# Shaping a minibinder against a MetQ/NlpA family protein

The target was a bacterial substrate-binding protein of the MetQ/NlpA family, whose members deliver small molecules to ABC transporters.

Target sequence: MKKLLFILGICSVFFANDNVIKIGVTPYPTAMILENVKDIVESEGYKLEIIEFDNYIVPNYALNDGELDANFTQSKPFIDIFNKERGTNLVGVGKIFVSPMGAYSNKLKNIKDLQKGAIIYIPSDSISCDRALELLTKYDIIGFSKDFKGDLKSVLDISYNPLNLTIKEVEAPQLTRTLSEGDLSVINTNYALVAGLNPIKNALIHEDINSKFINVLAVRSGDEKSPKTKALLKAMQSEKMREFLNTNFKDVLLPSF

Starting binder, 63 residues: MAFKLTYEENLKMLREYKEFLKKSNGKSTPTEKIIKIARDFVEDTGEPGLIEKLIEEVEKIAQ

Predicted structure:
Amino acid sequence: MKKLLFILGICSVFFANDNVIKIGVTPYPTAMILENVKDIVESEGYKLEIIEFDNYIVPNYALNDGELDANFTQSKPFIDIFNKERGTNLVGVGKIFVSPMGAYSNKLKNIKDLQKGAIIYIPSDSISCDRALELLTKYDIIGFSKDFKGDLKSVLDISYNPLNLTIKEVEAPQLTRTLSEGDLSVINTNYALVAGLNPIKNALIHEDINSKFINVLAVRSGDEKSPKTKALLKAMQSEKMREFLNTNFKDVLLPSF
Amino acid sequence: MAFKLTYEENLKMLREYKEFLKKSNGKSTPTEKIIKIARDFVEDTGEPGLIEKLIEEVEKIAQ
């Protein structure tokens, strides 16, 4: 009989819902990061409830519906696309970190060694695909028309491909396996890390601190300056957070505050 | 469509949202919130013939 647990649950109710901050995160890395500064949020008089989601989409529905106070799950461009596709008005507040996307190779030591007809693997989801293509464009490997009008670039939109590269889309979790098959693989950093690949140390090219794919706190429109939002940002942009990222995610998650 | 989701991925996400709402609101789940998400997910797949089928599955999940 587990009746003792009801007594503990009753004690939790005494802290009133106005003092509770519900924030959506991913299990890795944002849940771990936020746990490290939970004490700072709670020193502002709040109970922080960290709620993990296995995807980036459902937490935005929960935020929009008022079931969460905030999300720490996504980059600014993801918010913008979600708003456009779903008719929402979520707002990114406060820059927290850049997780640079990198391109890796088992065959090449320098990006300049890329050969005509090389095989490049990129993520297949539209947002990561666009991001990978932007990285390749930054290093002059491919290009797009100045007149491009779409929200997200795709392989079909490439207008400049001087090496006649073959670009193949692969589901992001499977990209590390393509390193044994192709010449270059552009890999989301969370998946690269699981395979022991560090963007700063191991990538031939990678995004930098100025990447538009900055990870932010997401809130509903109108909550940008709410007391709950301010308490979250105080913790998430603290020197404790900066030190934690630099110590535990060195060269992987770059503080941007 | 920005989010290229399969039917199985949609169903997994709907079950996750149901479990989240259940923890937040007790055992009952606001069916209208889940159906709204399901319609968005069907539009992501580009297969409109699946809308009624997905909604039927969502209604079972919502109960």

The site spanned two target helices, one carrying Ile57, Val58, Tyr61 and Asp65, the other Phe78, Ile81, Phe82, Glu85 and Arg86. Neighbouring strands and loops supplied Ile51, Phe53 and several charged side chains. The binder, built from three helices, met this surface with its N-terminal loop and first two helices.

Every structure and outcome here was computed, and none comes from an assay. A script chose the substitutions, and each round modified the running best, initially the starting binder.

## Round 1: D44Y

D44Y ranked worse than the starting binder. Asp44, in the binder's second helix, had formed a salt bridge with target Arg86. Tyrosine could not supply that charge and presumably offered too little in exchange, though the variant's placement was too uncertain to tell.

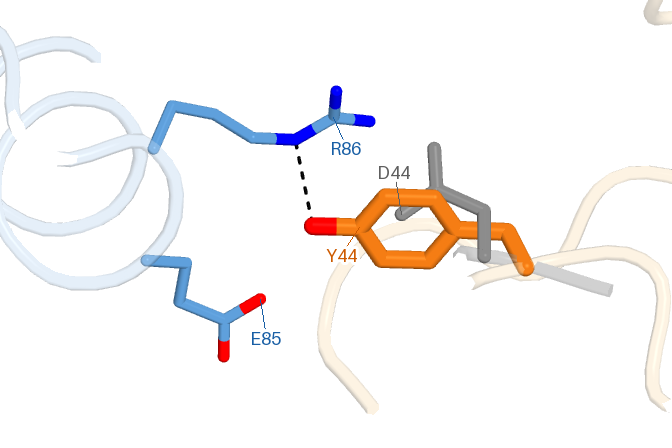
D44Y near target Glu85 and Arg86, with the old side chain gray, the new one orange and target residues blue. In every panel, a dashed line is a polar contact in that particular model; the discussion ignores those that don't recur across predictions.

## Round 2: S24K

With S24K, predicted affinity decreased. Ser24, in the binder's first helix, had only grazed target Lys22 and Glu67. The variant had no reliable binding geometry, so repulsion between the new lysine and Lys22 remained just a possibility.

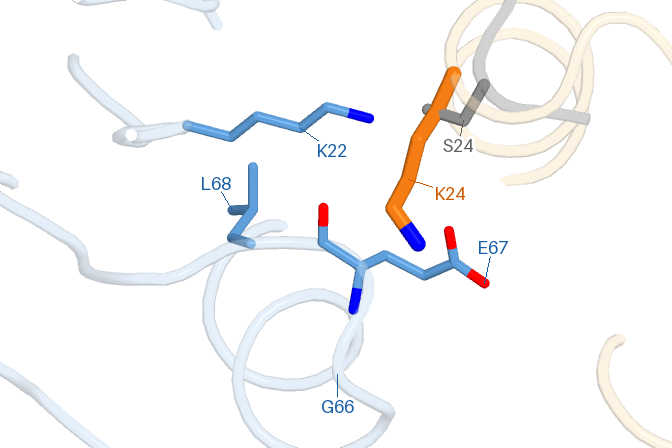
S24K, overlaid on the earlier design's pose, near target Lys22, Glu67 and Leu68.

## Round 3: A2K+K33E

The predicted effect of A2K+K33E was negative. Binder Ala2 had rested against target Glu85 and hydrogen-bonded to Ser126 through its backbone, while binder Lys33 had touched target Asp65 and paired with Glu67. A glutamate facing those two acids was a plausible liability, but the complex was modelled with little confidence and either substitution could have been responsible.

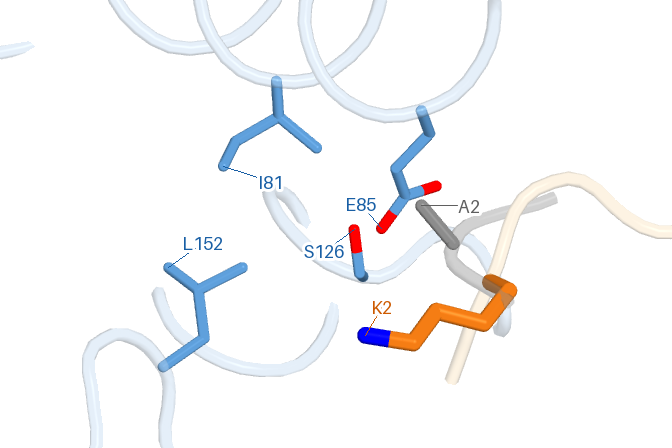
A2K with target Ile81, Glu85, Ser126 and Leu152.

## Round 4: L11V+K36R

L11V+K36R ranked better and became the running best. Binder position 11 made no lasting contact before or after. In the second helix, Arg36 formed a salt bridge with target Asp65 that Lys36 had not, and binder Ala2 gained contact with target Ile81. Arginine's broad, charged tip suits a carboxylate, making it the likelier contributor, although it was not tested alone.

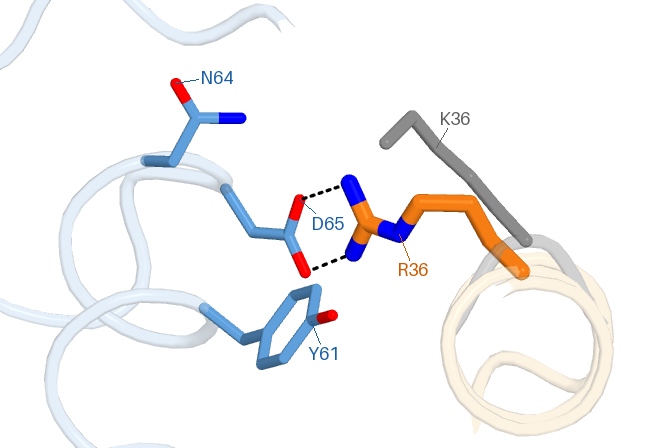
K36R with target Tyr61, Asn64 and Asp65.

## Round 5: E9P+S24P

E9P+S24P was far inferior by the score. Binder Glu9 had lain against target Glu171 despite their shared charge, and Ser24 had sat at the interface's edge. Proline lacks the backbone NH that helical hydrogen bonds need, so two of them may have distorted the first helix. No dependable complex emerged to confirm this.

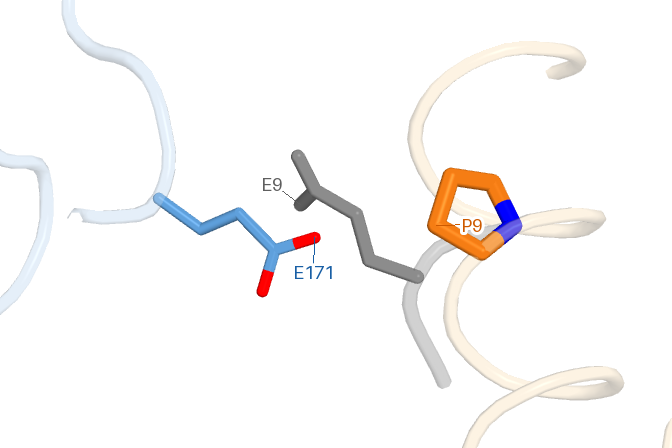
E9P, overlaid on the earlier design's pose, beside target Glu171.

## Round 6: Y17R

Predicted affinity fell sharply with Y17R. In the binder's first helix, Tyr17 had covered target Val58 and Ala62 while hydrogen-bonding to Asp65. Arginine might seem a good partner for that aspartate, yet the variant could not be placed convincingly. The aromatic ring's fit against the nonpolar patch probably mattered more than an added charge.

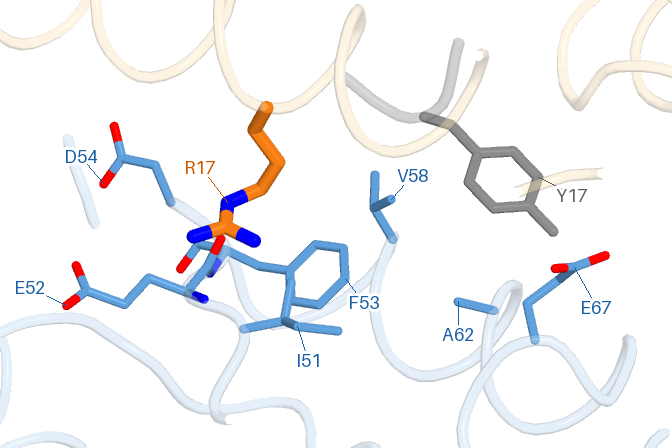
Y17R, overlaid on the earlier design's pose, among target residues including Phe53, Val58, Ala62 and Glu67.

## Round 7: K4H+E16H

K4H+E16H ranked worse. Lys4, in the binder's opening loop, had made a salt bridge to target Glu169 and a backbone hydrogen bond to Ser124; His4 kept neither. Binder Glu16 had touched target Phe53 and hydrogen-bonded to Asn55 and the Asp54 backbone, whereas His16 made only a bond to Asp54. Binder Glu9 also lost contact with target Glu171. This thinner polar network likely explained the decline, with each substitution's share unknown.

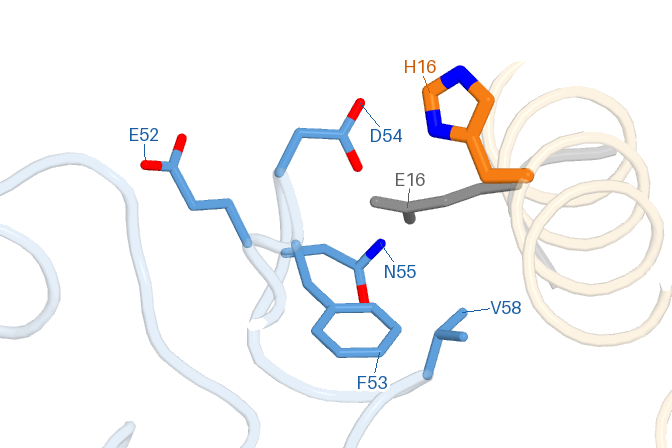
E16H with target Phe53, Asp54, Asn55 and Val58.

## Round 8: L5F+F20E

L5F+F20E had a negative predicted effect. Binder Phe5 kept leucine's contact with target Ile57 and added Glu171, and binder Ser24 gained a hydrogen bond to target Glu67. However, binder Phe20 had nestled among target Ile51, Phe53, Ala62, Glu67 and Leu68, and Glu20 reached only Ile51 and Phe53. Putting a charge into this largely hydrophobic patch was the more probable cause.

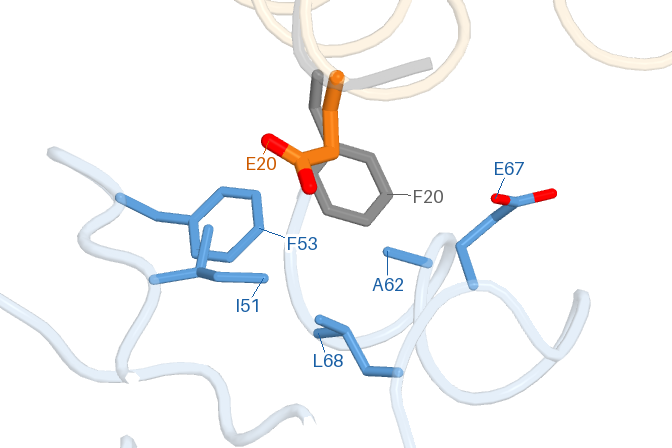
F20E with target Ile51, Phe53, Ala62, Glu67 and Leu68.

## Round 9: S24K+P30L

S24K+P30L ranked far worse. Binder Ser24 had only brushed the target, Pro30 had lain in a binder loop without persistent contact, and the variant's position was unresolved. S24K had already been unfavourable alone. Replacing a rigid proline may also have loosened the loop leading into the second helix.

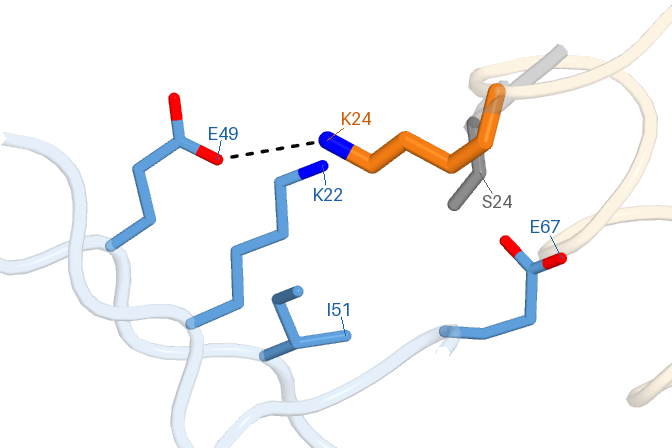
S24K with target Lys22, Glu49, Ile51 and Glu67.

## Round 10: I37V

Predicted affinity increased with I37V, which was carried forward. Both isoleucine and valine at this position in the binder's second helix leaned on target Tyr61. The smaller side chain may have fitted the ring more comfortably, but the contacts showed no difference to explain the gain.

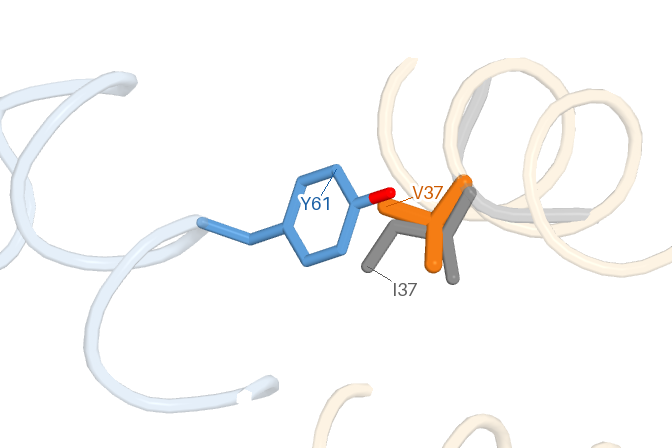
I37V beside target Tyr61.

## Round 11: K33D+D40P

The predicted effect of K33D+D40P was strongly negative, and no trustworthy arrangement was found. Binder Lys33 had paired with target Glu67, while binder Asp40 had hydrogen-bonded to target Tyr61 and formed a salt bridge with Arg86. One substitution set an acid against an acidic patch, and the other replaced a polar anchor with a helix-breaking proline. Either could have done the damage.

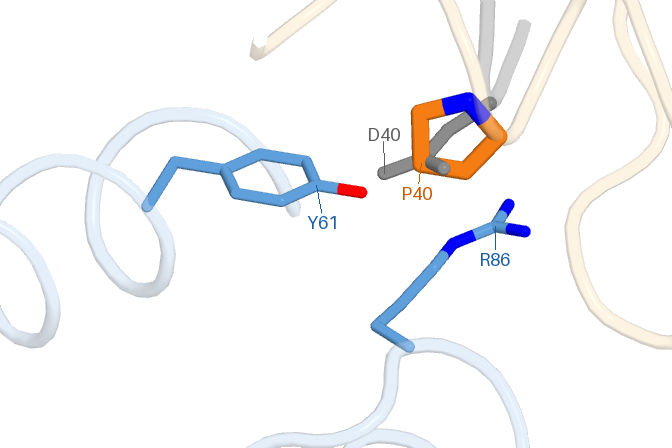
D40P with target Tyr61 and Arg86.

## Round 12: N10S+I51L

N10S+I51L was superior by the score and became the running best. Neither binder position, in the first and third helices respectively, touched the target consistently before or after. The only new feature was binder Lys12 approaching the like-charged target Arg177, so the contacts did not account for the improvement.

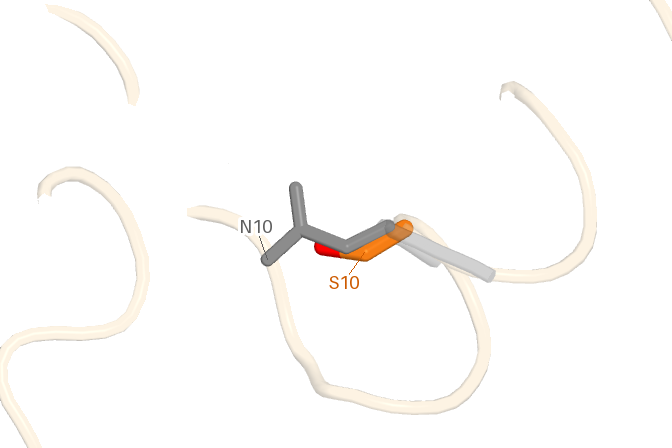
N10S, with no target residue close enough to draw.

## Round 13: K18A+S24M+I34L

K18A+S24M+I34L ranked better, and all three were kept. Binder positions 18 and 34 stayed clear of the target. Met24 settled against target Lys22 and Ile51, where serine had made only glancing contact with Lys22 and Glu67. Methionine offers reach without lysine's charge or proline's backbone strain, which could explain the different outcomes here. Alanine and leucine also favour helices, however, so the credit could not be assigned.

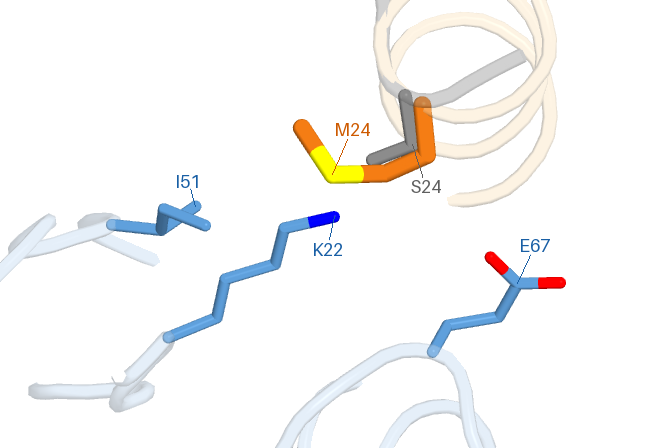
S24M with target Lys22, Ile51 and Glu67.

## Round 14: A62S

A62S left predicted affinity about unchanged and was not kept. The binder's Ala62 sat at the far end of its third helix, where neither alanine nor serine engaged the target.

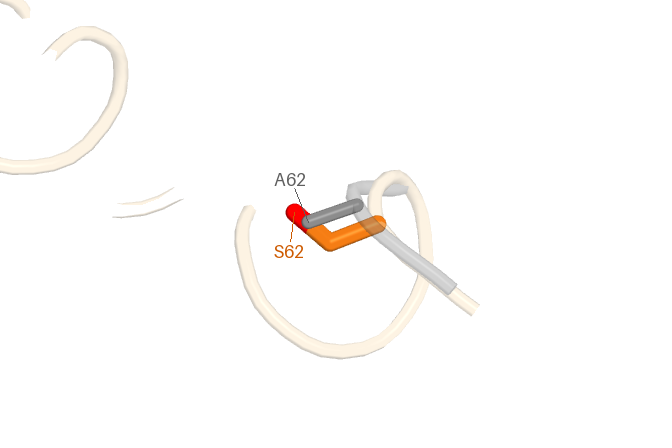
A62S, with no target residue near enough to show.

## Round 15: K33R

K33R ranked about level with the running best, so Lys33 stayed. Arginine reproduced lysine's contact with target Asp65 and its salt bridge to Glu67. Together with the losses in both rounds that put an acid here, this suggested that positive charge mattered more than which residue supplied it.

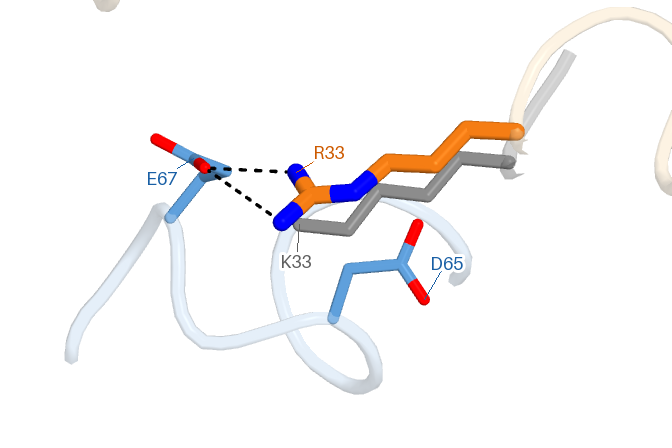
K33R with target Asp65 and Glu67.

## Round 16: D44W

D44W increased predicted affinity and became the running best. Binder Trp44 gave up aspartate's salt bridge to target Arg86, but lay against Ile57, Tyr61 and Glu85 and hydrogen-bonded to Glu85. Binder Ala2 gained backbone hydrogen bonds to target Glu85 and Ser126, while binder Phe3 lost contact with Arg86.

Tyrosine had ranked worse here, so an aromatic ring alone was apparently insufficient. Tryptophan's larger surface and NH donor may have repaid the lost salt bridge, although the two were tried in different binder backgrounds.

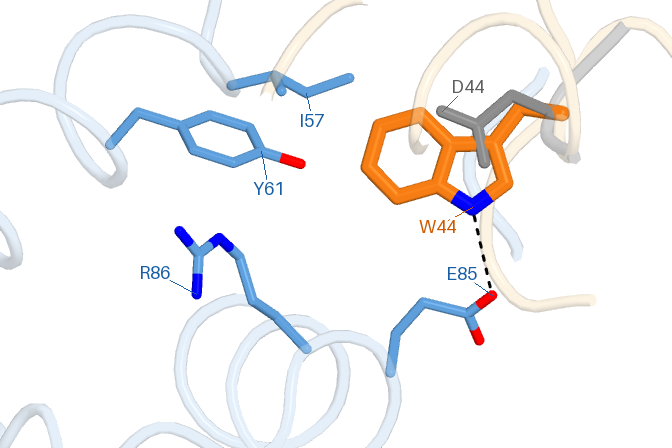
D44W with target Ile57, Tyr61, Glu85 and Arg86.

## The resulting design

The best design came from round 16 and carried N10S+L11V+K18A+S24M+I34L+K36R+I37V+D44W+I51L. It ranked far better than the starting binder, with a confidently predicted interface.

Final sequence: MAFKLTYEESVKMLREYAEFLKKMNGKSTPTEKLIRVARDFVEWTGEPGLLEKLIEEVEKIAQ

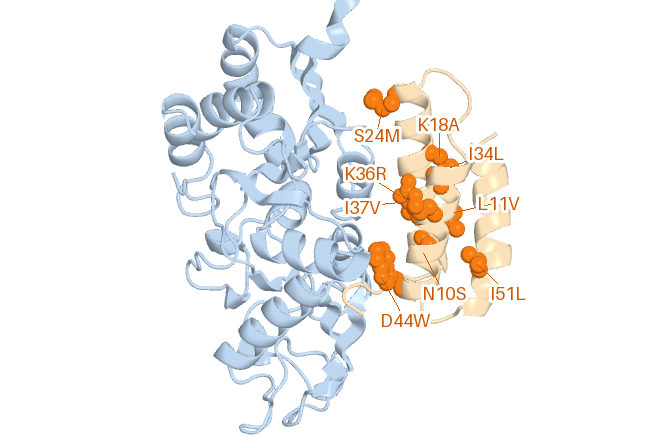
The final complex, with the target pale blue, the binder pale orange and side chains that differ from the start as orange spheres.

## What this target wants

The predictions favoured aromatic side chains over the target's nonpolar patches: binder Tyr17 on Val58 and Ala62, Phe20 among Ile51, Phe53 and Leu68, and Trp44 against Ile57 and Tyr61. Valine was preferred to isoleucine at binder position 37, and methionine suited position 24. Binder Phe3, Met13 and Phe41 also surrounded target Ile57, with Phe3 reaching Phe78, Ile81 and Phe82, but these three were never varied.

Around that core, the models favoured complementary polar groups: lysine or arginine at binder position 33 for target Glu67, Arg36 for Asp65, Lys4 for Glu169, Asp40 for Tyr61 and Arg86, and Glu16 for Asn55 and the Asp54 backbone. Most of this evidence came from combined substitutions and was correspondingly less certain.

The predictions argued against arginine at binder position 17, lysine at 24 and tyrosine at 44. More tentatively, they disfavoured acids at 20 or 33 and prolines within the two contacting helices.